How does a binder grip a surface where oily and aromatic side chains lie among charged ones, mostly on loops? It has to cover the nonpolar parts while leaving the charges a partner or access to water. Here the surface belongs to an esterase from Thalassospira, and the binder is a nanobody. Every structure and binding effect described is a computed prediction, not a measurement.

Target sequence: MAVLRDLVFIHSAGPQGGNSGSTGLISRLEEALGDEFHIIAPLMPDPERPDIDGWLAEIAKTVSQARSGAVLMGHSLGGSSILQYLARNPQIWRDNNRFAAVFSIAAPFWGLEDWEVTDFSLTEDELAILEGCRPMHFCHSKDDKIVGFAHCETYLQHFPQADQITLNDAGHALSDGDITALIQKIRIYA

Starting nanobody: QVQLVESGGGLVQTGGSLRLSCAASGRTVSDLNMGWFRQAPGKEREFVSSILRFEGLIFYANSVKGRFTISRDNAKNTVYLQMNSLKAEDTAVYYCAADTKYRLKAESPSEFDYWGQGTQVTVSS

The two are predicted to dock like this:
Amino acid sequence: MAVLRDLVFIHSAGPQGGNSGSTGLISRLEEALGDEFHIIAPLMPDPERPDIDGWLAEIAKTVSQARSGAVLMGHSLGGSSILQYLARNPQIWRDNNRFAAVFSIAAPFWGLEDWEVTDFSLTEDELAILEGCRPMHFCHSKDDKIVGFAHCETYLQHFPQADQITLNDAGHALSDGDITALIQKIRIYA
Amino acid sequence: QVQLVESGGGLVQTGGSLRLSCAASGRTVSDLNMGWFRQAPGKEREFVSSILRFEGLIFYANSVKGRFTISRDNAKNTVYLQMNSLKAEDTAVYYCAADTKYRLKAESPSEFDYWGQGTQVTVSS
Repeated sequence: MAVLRDLVFIHSAGPQGGNSGSTGLISRLEEALGDEFHIIAPLMPDPERPDIDGWLAEIAKTVSQARSGAVLMGHSLGGSSILQYLARNPQIWRDNNRFAAVFSIAAPFWGLEDWEVTDFSLTEDELAILEGCRPMHFCHSKDDKIVGFAHCETYLQHFPQADQITLNDAGHALSDGDITALIQKIRIYA
Repeated sequence: QVQLVESGGGLVQTGGSLRLSCAASGRTVSDLNMGWFRQAPGKEREFVSSILRFEGLIFYANSVKGRFTISRDNAKNTVYLQMNSLKAEDTAVYYCAADTKYRLKAESPSEFDYWGQGTQVTVSS
């Protein structure tokens, strides 16, 4: 009996259920990868009024309950949040390879252009800490109308060691369109 | 340029209800942070409610939470403020405001670039 690798998925901001937020993407991941990964998607606190400390605490709790060698993944605000978590907790991934891989999907680079600097922004020191984080993946669809593709390009400028997964027609939600490239990259870590 | 026109203000008795409307032009309301502020005589303009461009996040001032509801109608390019259980303290000029930045919170007047003319709400006993 094979033990499935854990995949920790951190939701976008906003409602977490029904036809909202990350629900469509989670369903597609379950359909494609549910026989290869045990997908853990915790309910994030106050998702309509996200607070960085509450979100980081929930990420830490979920990671502590997941087996070592998990894939850590986040969508939109969740994609920004996992980077904050990693930057503030380098001991978890630097010294013991806690994560098999990190995937940040459609994540805003807070502070870019019309995007305000927020508590979810990465400081210069935090960006520097993350330069050692591997394997790191940034996934973004060129047709995203919420978080422009330039955000993905900006992340890759800071993290040239990271892998870029470019989609064409999946929008911001990745609930439709072709996400085969993302699925195939995740599957590498099964 | 974004233009905002409020309507729906008036005189209402304590415990009554009113619905304010803010019609936007120049930009789709789903591409804006939209807010309601109010100003009573001799007081600073204070936050009432907002609905954000990013994920439609919604905020309320503590003094109105549970009584007021913000909503938007993309087809009419309009934001509404439904005000129930009105109190004398709700008497003020109500202003609609808008901003284009992606934010996780918008509760300060300085965060909004575009403003309507205001509509008077008077709550009498």

Nanobody residues are numbered sequentially, not by an antibody scheme. Each candidate is made from, and compared with, the best design so far, called the reference.

## Candidate 1: L57Y

Problem: What does L57Y, a larger, aromatic side chain in CDR2, do?

Solution: It ranks worse. Leu57 rests against the target's Ala13, Glu48 and Pro50, and tyrosine keeps these and adds Gly14. The contacts alone do not explain the drop.

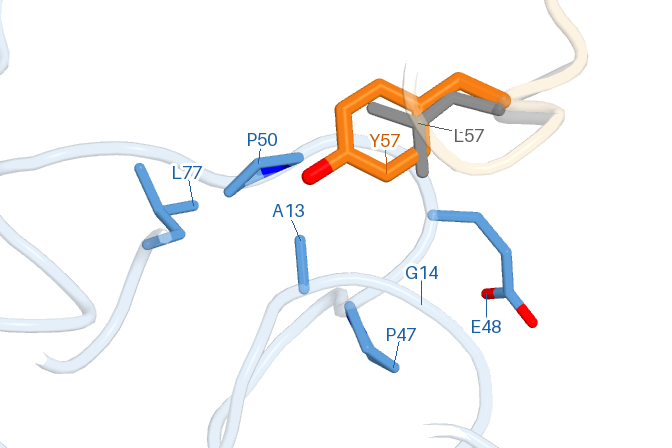
L57Y near target Ala13, Gly14, Glu48 and Pro50, with the old side chain gray, the new one orange and the target's residues blue. Here and below, any dashes link polar atoms that lie close in one sampled model; some don't hold up in repeat predictions, and the text doesn't count them.

## Candidate 2: F54D

Problem: How does F54D, which adds an acid to CDR2, fare?

Solution: The edit is expected to hurt. Phe54 lies against the target's Trp110 and Trp115, whereas aspartate meets Ile146 instead. Binder Leu104 gains a backbone hydrogen bond to target Glu116, but a small charged group is probably a poor replacement for a ring among tryptophans.

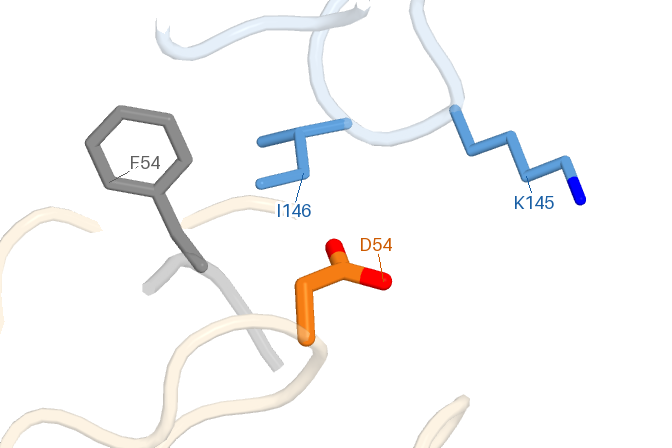
F54D near target Lys145 and Ile146, with the old binder laid onto the new pose.

## Candidate 3: Y102L

Problem: What follows from Y102L, which removes a ring from CDR3?

Solution: It is predicted to be neutral, so the reference stays. Leucine loses tyrosine's hydrogen bond to the backbone of target Ile146, but keeps the contact with Trp115 and the backbone-to-backbone bonds to Asp114 and Glu116. The tyrosine hydroxyl appears dispensable.

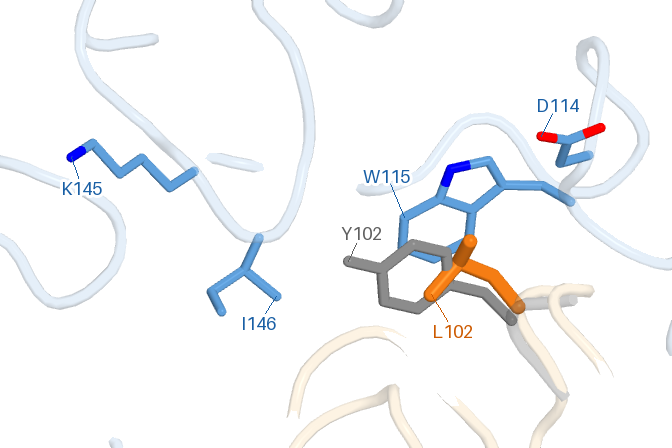
Y102L near target Asp114, Trp115 and Ile146.

## Candidate 4: K101I

Problem: What is the effect of K101I, which removes a CDR3 charge?

Solution: It ranks better and becomes the reference. Lys101 touches the target's Glu116 without forming a salt bridge, while isoleucine lies against both Asp114 and Glu116. Even beside acids, a compact nonpolar side chain may be worth more than an unpaired charge.

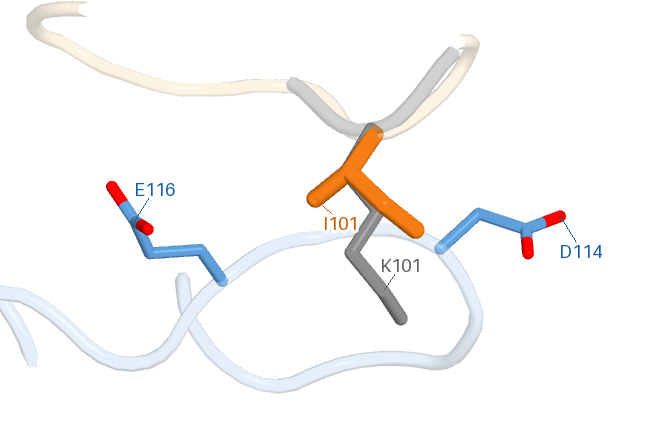
K101I near target Asp114 and Glu116.

## Candidate 5: L57V

Problem: How does the shorter side chain of L57V compare?

Solution: It ranks far lower. In the current reference, Leu57 touches the target's Ala13 and Glu48, but valine reaches only Glu48. Binder Glu55 also loses its hydrogen bond to target His172, suggesting that leucine's reach helps seat the whole loop.

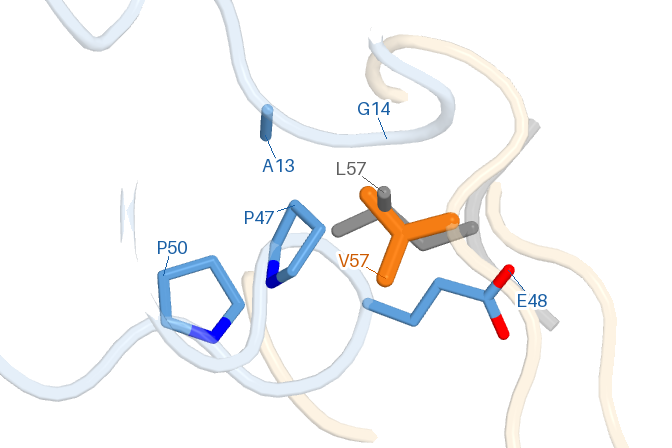
L57V near target Ala13 and Glu48.

## Candidate 6: F54R

Problem: What happens with F54R, a long, basic side chain in CDR2?

Solution: This is predicted to be strongly deleterious. The reference's Phe54 nestles among target Leu77, Pro108, Trp110 and Trp115, while arginine only grazes Lys145 and Ile146. Binder Glu55 loses its hydrogen bonds to target Ser76 and His172. A new salt bridge from binder Arg53 to target Asp114 apparently cannot repay the vacated pocket.

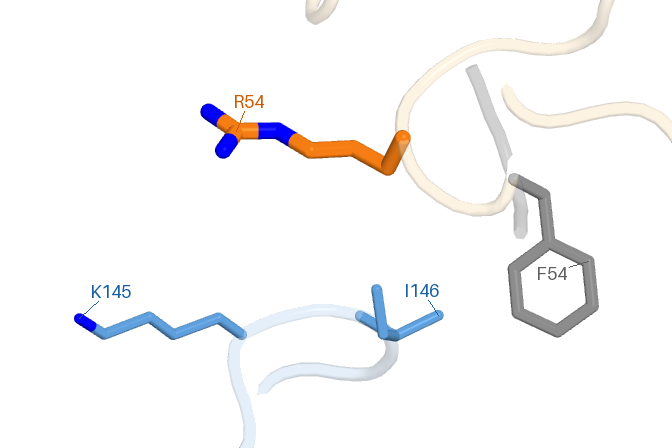
F54R near target Lys145 and Ile146, with the old binder laid onto the new pose.

## Candidate 7: L104S

Problem: Where does L104S, small and polar in CDR3, rank?

Solution: Far below the reference. Leu104 sits against the target's Leu77, Trp110, Thr118 and Phe120. Serine loses Leu77 and offers the rest little nonpolar surface, the likely cost. Binder Lys65 also comes near the like charge of target Arg49.

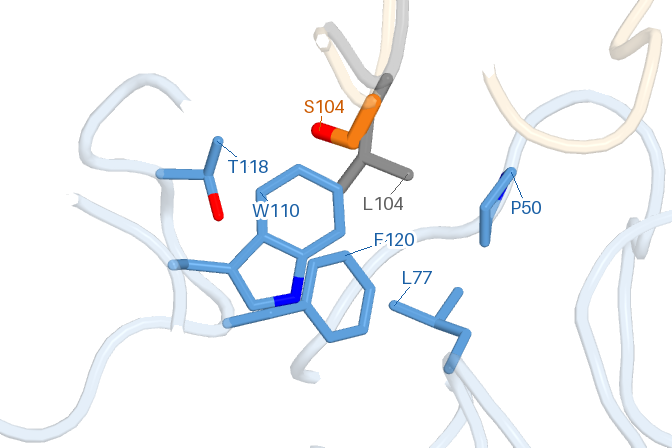
L104S near target Leu77, Trp110, Thr118 and Phe120.

## Candidate 8: R103Y

Problem: What comes of R103Y, trading a CDR3 charge for a ring?

Solution: The edit is expected to hurt badly. Arg103 lies along the target's Glu116 and forms a salt bridge with it, which tyrosine cannot do. The variant's placement is too uncertain for its contacts to be read.

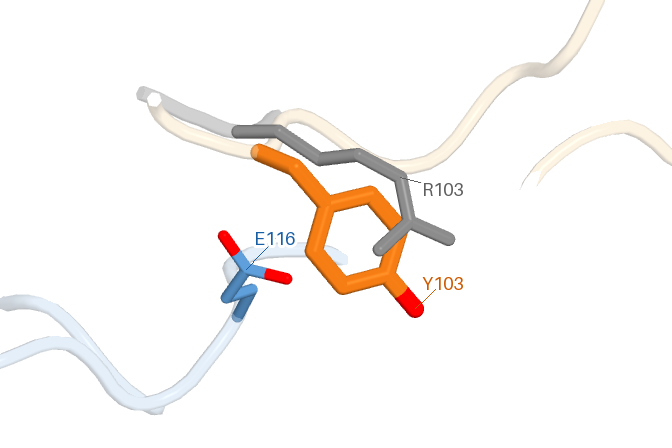
R103Y near target Glu116, with the variant laid onto the earlier design's pose.

## Candidate 9: L104I

Problem: Does L104I, a swap between isomers, make a difference?

Solution: Yes, it ranks lower. Isoleucine keeps the target's Leu77, Trp110 and Thr118, but touches Pro50 in place of Phe120. The two side chains are similarly oily, so the position of the branch probably matters.

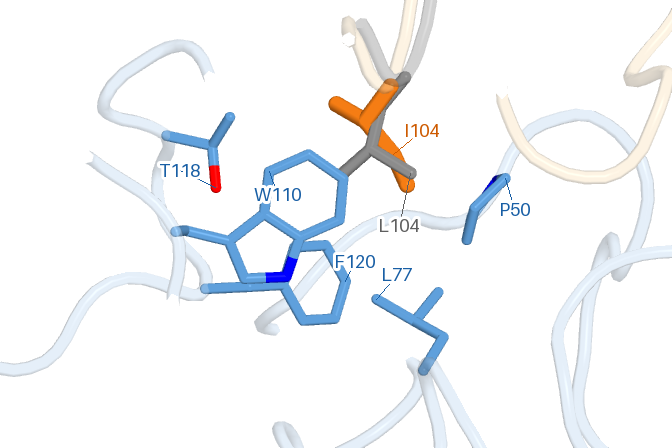
L104I near target Pro50, Leu77, Trp110, Thr118 and Phe120.

## Candidate 10: R103N

Problem: How does the neutral amide of R103N perform?

Solution: It is predicted to be deleterious. Asparagine still touches the target's Glu116 but loses the salt bridge, although binder Arg53 gains one with target Asp114. Together with the tyrosine result, this points to a need for positive charge here.

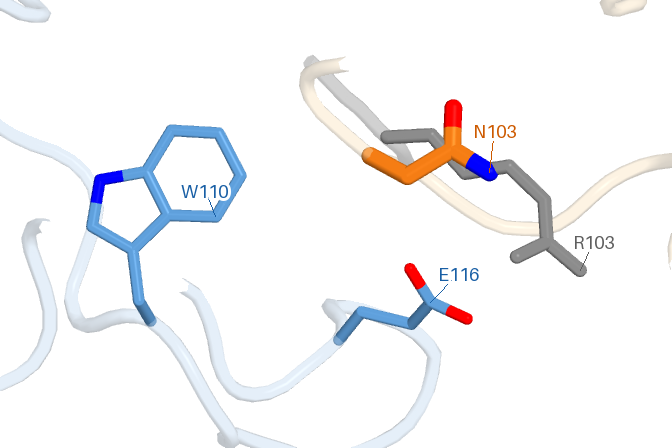
R103N near target Trp110 and Glu116.

## Candidate 11: K105G

Problem: What does K105G, which removes a CDR3 side chain, change?

Solution: The ranking is about level, and the reference stays. Lys105 only brushes the target's Arg49, and glycine only brushes Glu116. Binder Ile58 gains a backbone hydrogen bond to target Glu48, with no net benefit. This lysine seems to contribute little.

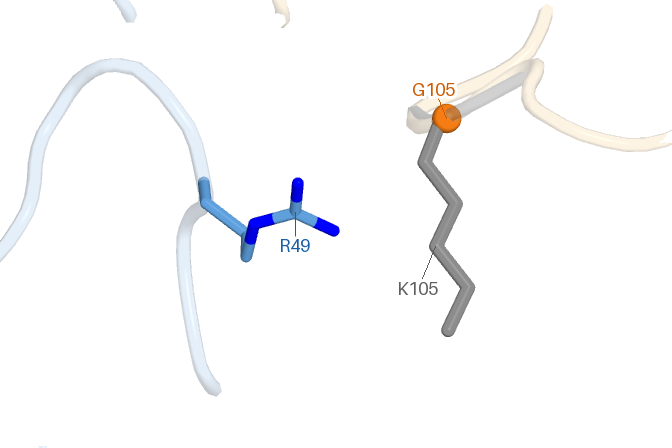
K105G near target Arg49.

## Candidate 12: I101S

Problem: How does I101S, a smaller, polar side chain, compare?

Solution: It ranks worse. Ile101 covers the target's Asp114 and Glu116, while serine makes only slight contact with Asp114. Isoleucine's advantage therefore seems to involve packing, beyond simply removing lysine's charge.

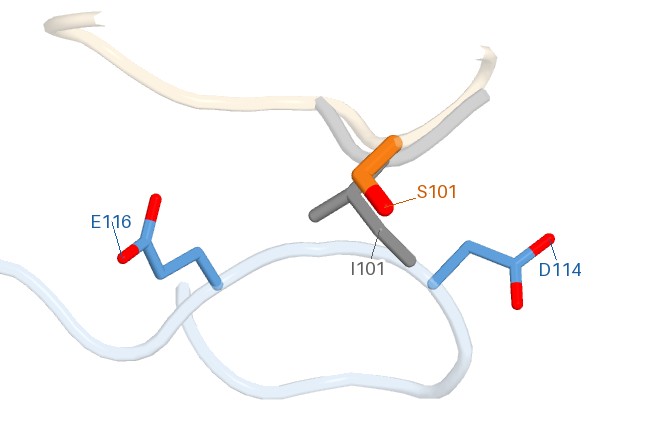
I101S near target Asp114 and Glu116.

## Candidate 13: F54V

Problem: What results from F54V, smaller but still nonpolar?

Solution: It is expected to hurt severely. Phe54's contacts with target Leu77, Pro108, Trp110 and Trp115 give way to a complex that cannot be modelled with confidence. Valine is presumably too small to fill that pocket.

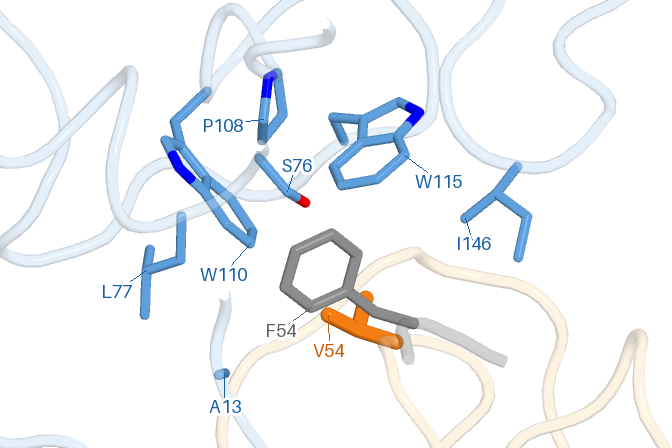
F54V near target Leu77, Pro108, Trp110 and Trp115.

## Candidate 14: F54W

Problem: What results from F54W, larger but still aromatic?

Solution: This candidate ranks far worse. Tryptophan keeps phenylalanine's partners and adds the target's Ala13 and Ile146, while binder Tyr102 loses its hydrogen bond to the Ile146 backbone. That bond seemed dispensable earlier, so crowding is a more plausible cause, though the contacts do not prove it.

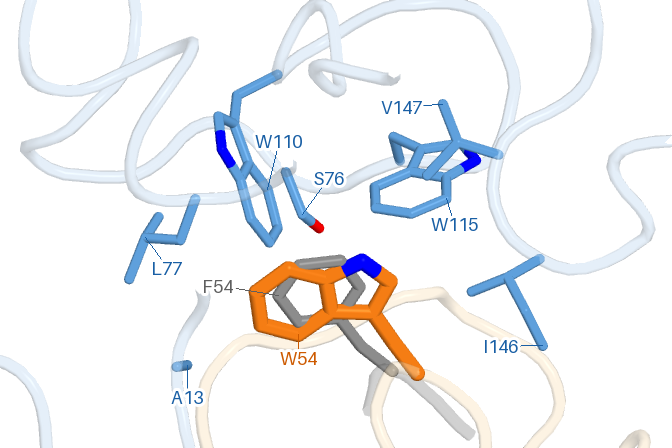
F54W near target Ala13, Leu77, Trp110, Trp115 and Ile146.

## Candidate 15: Y102V

Problem: How does Y102V, short and branched in CDR3, fare?

Solution: It is expected to help, and becomes the reference, with K101I retained. Valine gives up tyrosine's packing and hydrogen bond with target Ile146, but keeps Trp115 and the backbone bonds to Asp114 and Glu116. No new contact explains the gain. Valine's preference for an extended backbone may steady that pairing, which leucine, neutral in an earlier background, would do less well.

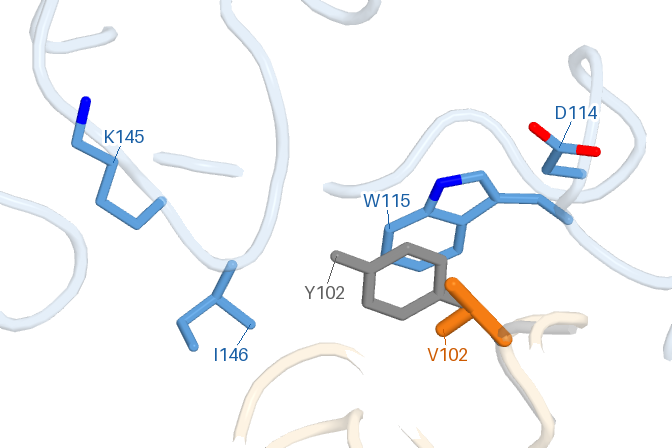
Y102V near target Asp114, Trp115 and Ile146.

## Candidate 16: F59L

Problem: What is the effect of F59L, which removes a ring from CDR2?

Solution: It is predicted to be beneficial and is carried forward. Leucine lies against the target's Arg49 as phenylalanine does, and binder Ile58 gains a backbone hydrogen bond to target Glu48. The smaller side chain may let the loop settle, but that bond also appears with the neutral K105G and may not explain the gain.

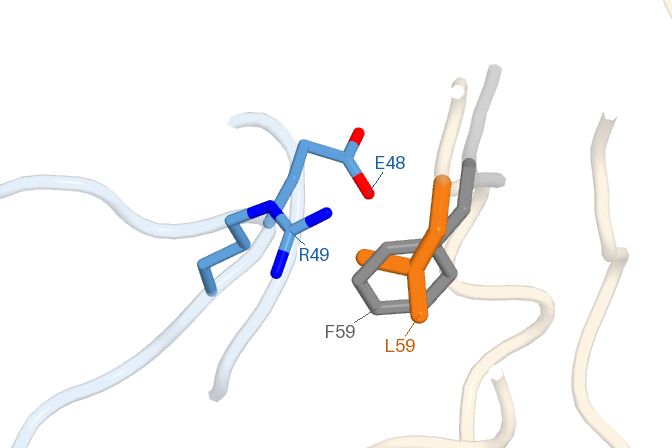
F59L near target Glu48 and Arg49.

## The resulting design

The best design combines K101I, Y102V and F59L. It ranks far better than the start, and its interface is predicted with confidence.

Final nanobody: QVQLVESGGGLVQTGGSLRLSCAASGRTVSDLNMGWFRQAPGKEREFVSSILRFEGLILYANSVKGRFTISRDNAKNTVYLQMNSLKAEDTAVYYCAADTIVRLKAESPSEFDYWGQGTQVTVSS

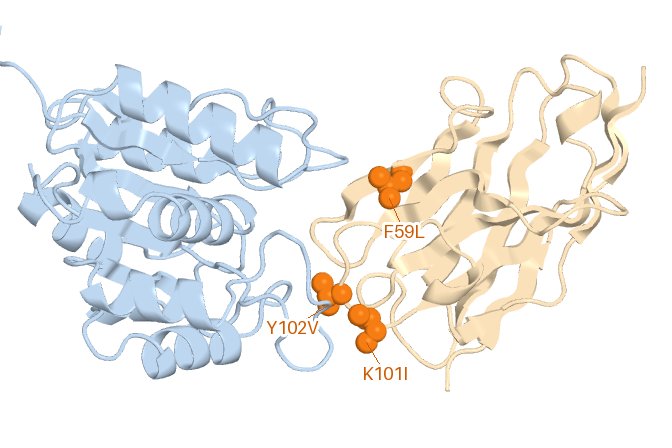
The final complex, with the target pale blue, the binder pale orange and the side chains that differ from the start as orange spheres.

## What this target wants

The predictions favor closely fitted nonpolar side chains at binder positions 54 and 104: phenylalanine among the target's Leu77, Pro108, Trp110 and Trp115, and leucine against Leu77, Trp110, Thr118 and Phe120. Position 57 prefers leucine reaching target Ala13, and position 59 prefers leucine beside target Arg49.

Along the target's Asp114 to Glu116, they favor isoleucine at binder position 101, valine with its backbone hydrogen bonds at 102, and arginine at 103 to pair with Glu116. Binder Glu55 bonds to target Ser76 and His172, and binder Glu107 pairs with target Arg49, though neither is tested by an edit. Position 105 tolerates losing its side chain.

The predictions argue against charge at 54, resizing 54 or 57, serine at 101 or 104, isoleucine at 104, and giving up the salt bridge at 103. Touching more of the target is no guarantee of a better rank, and fit appears to count for more.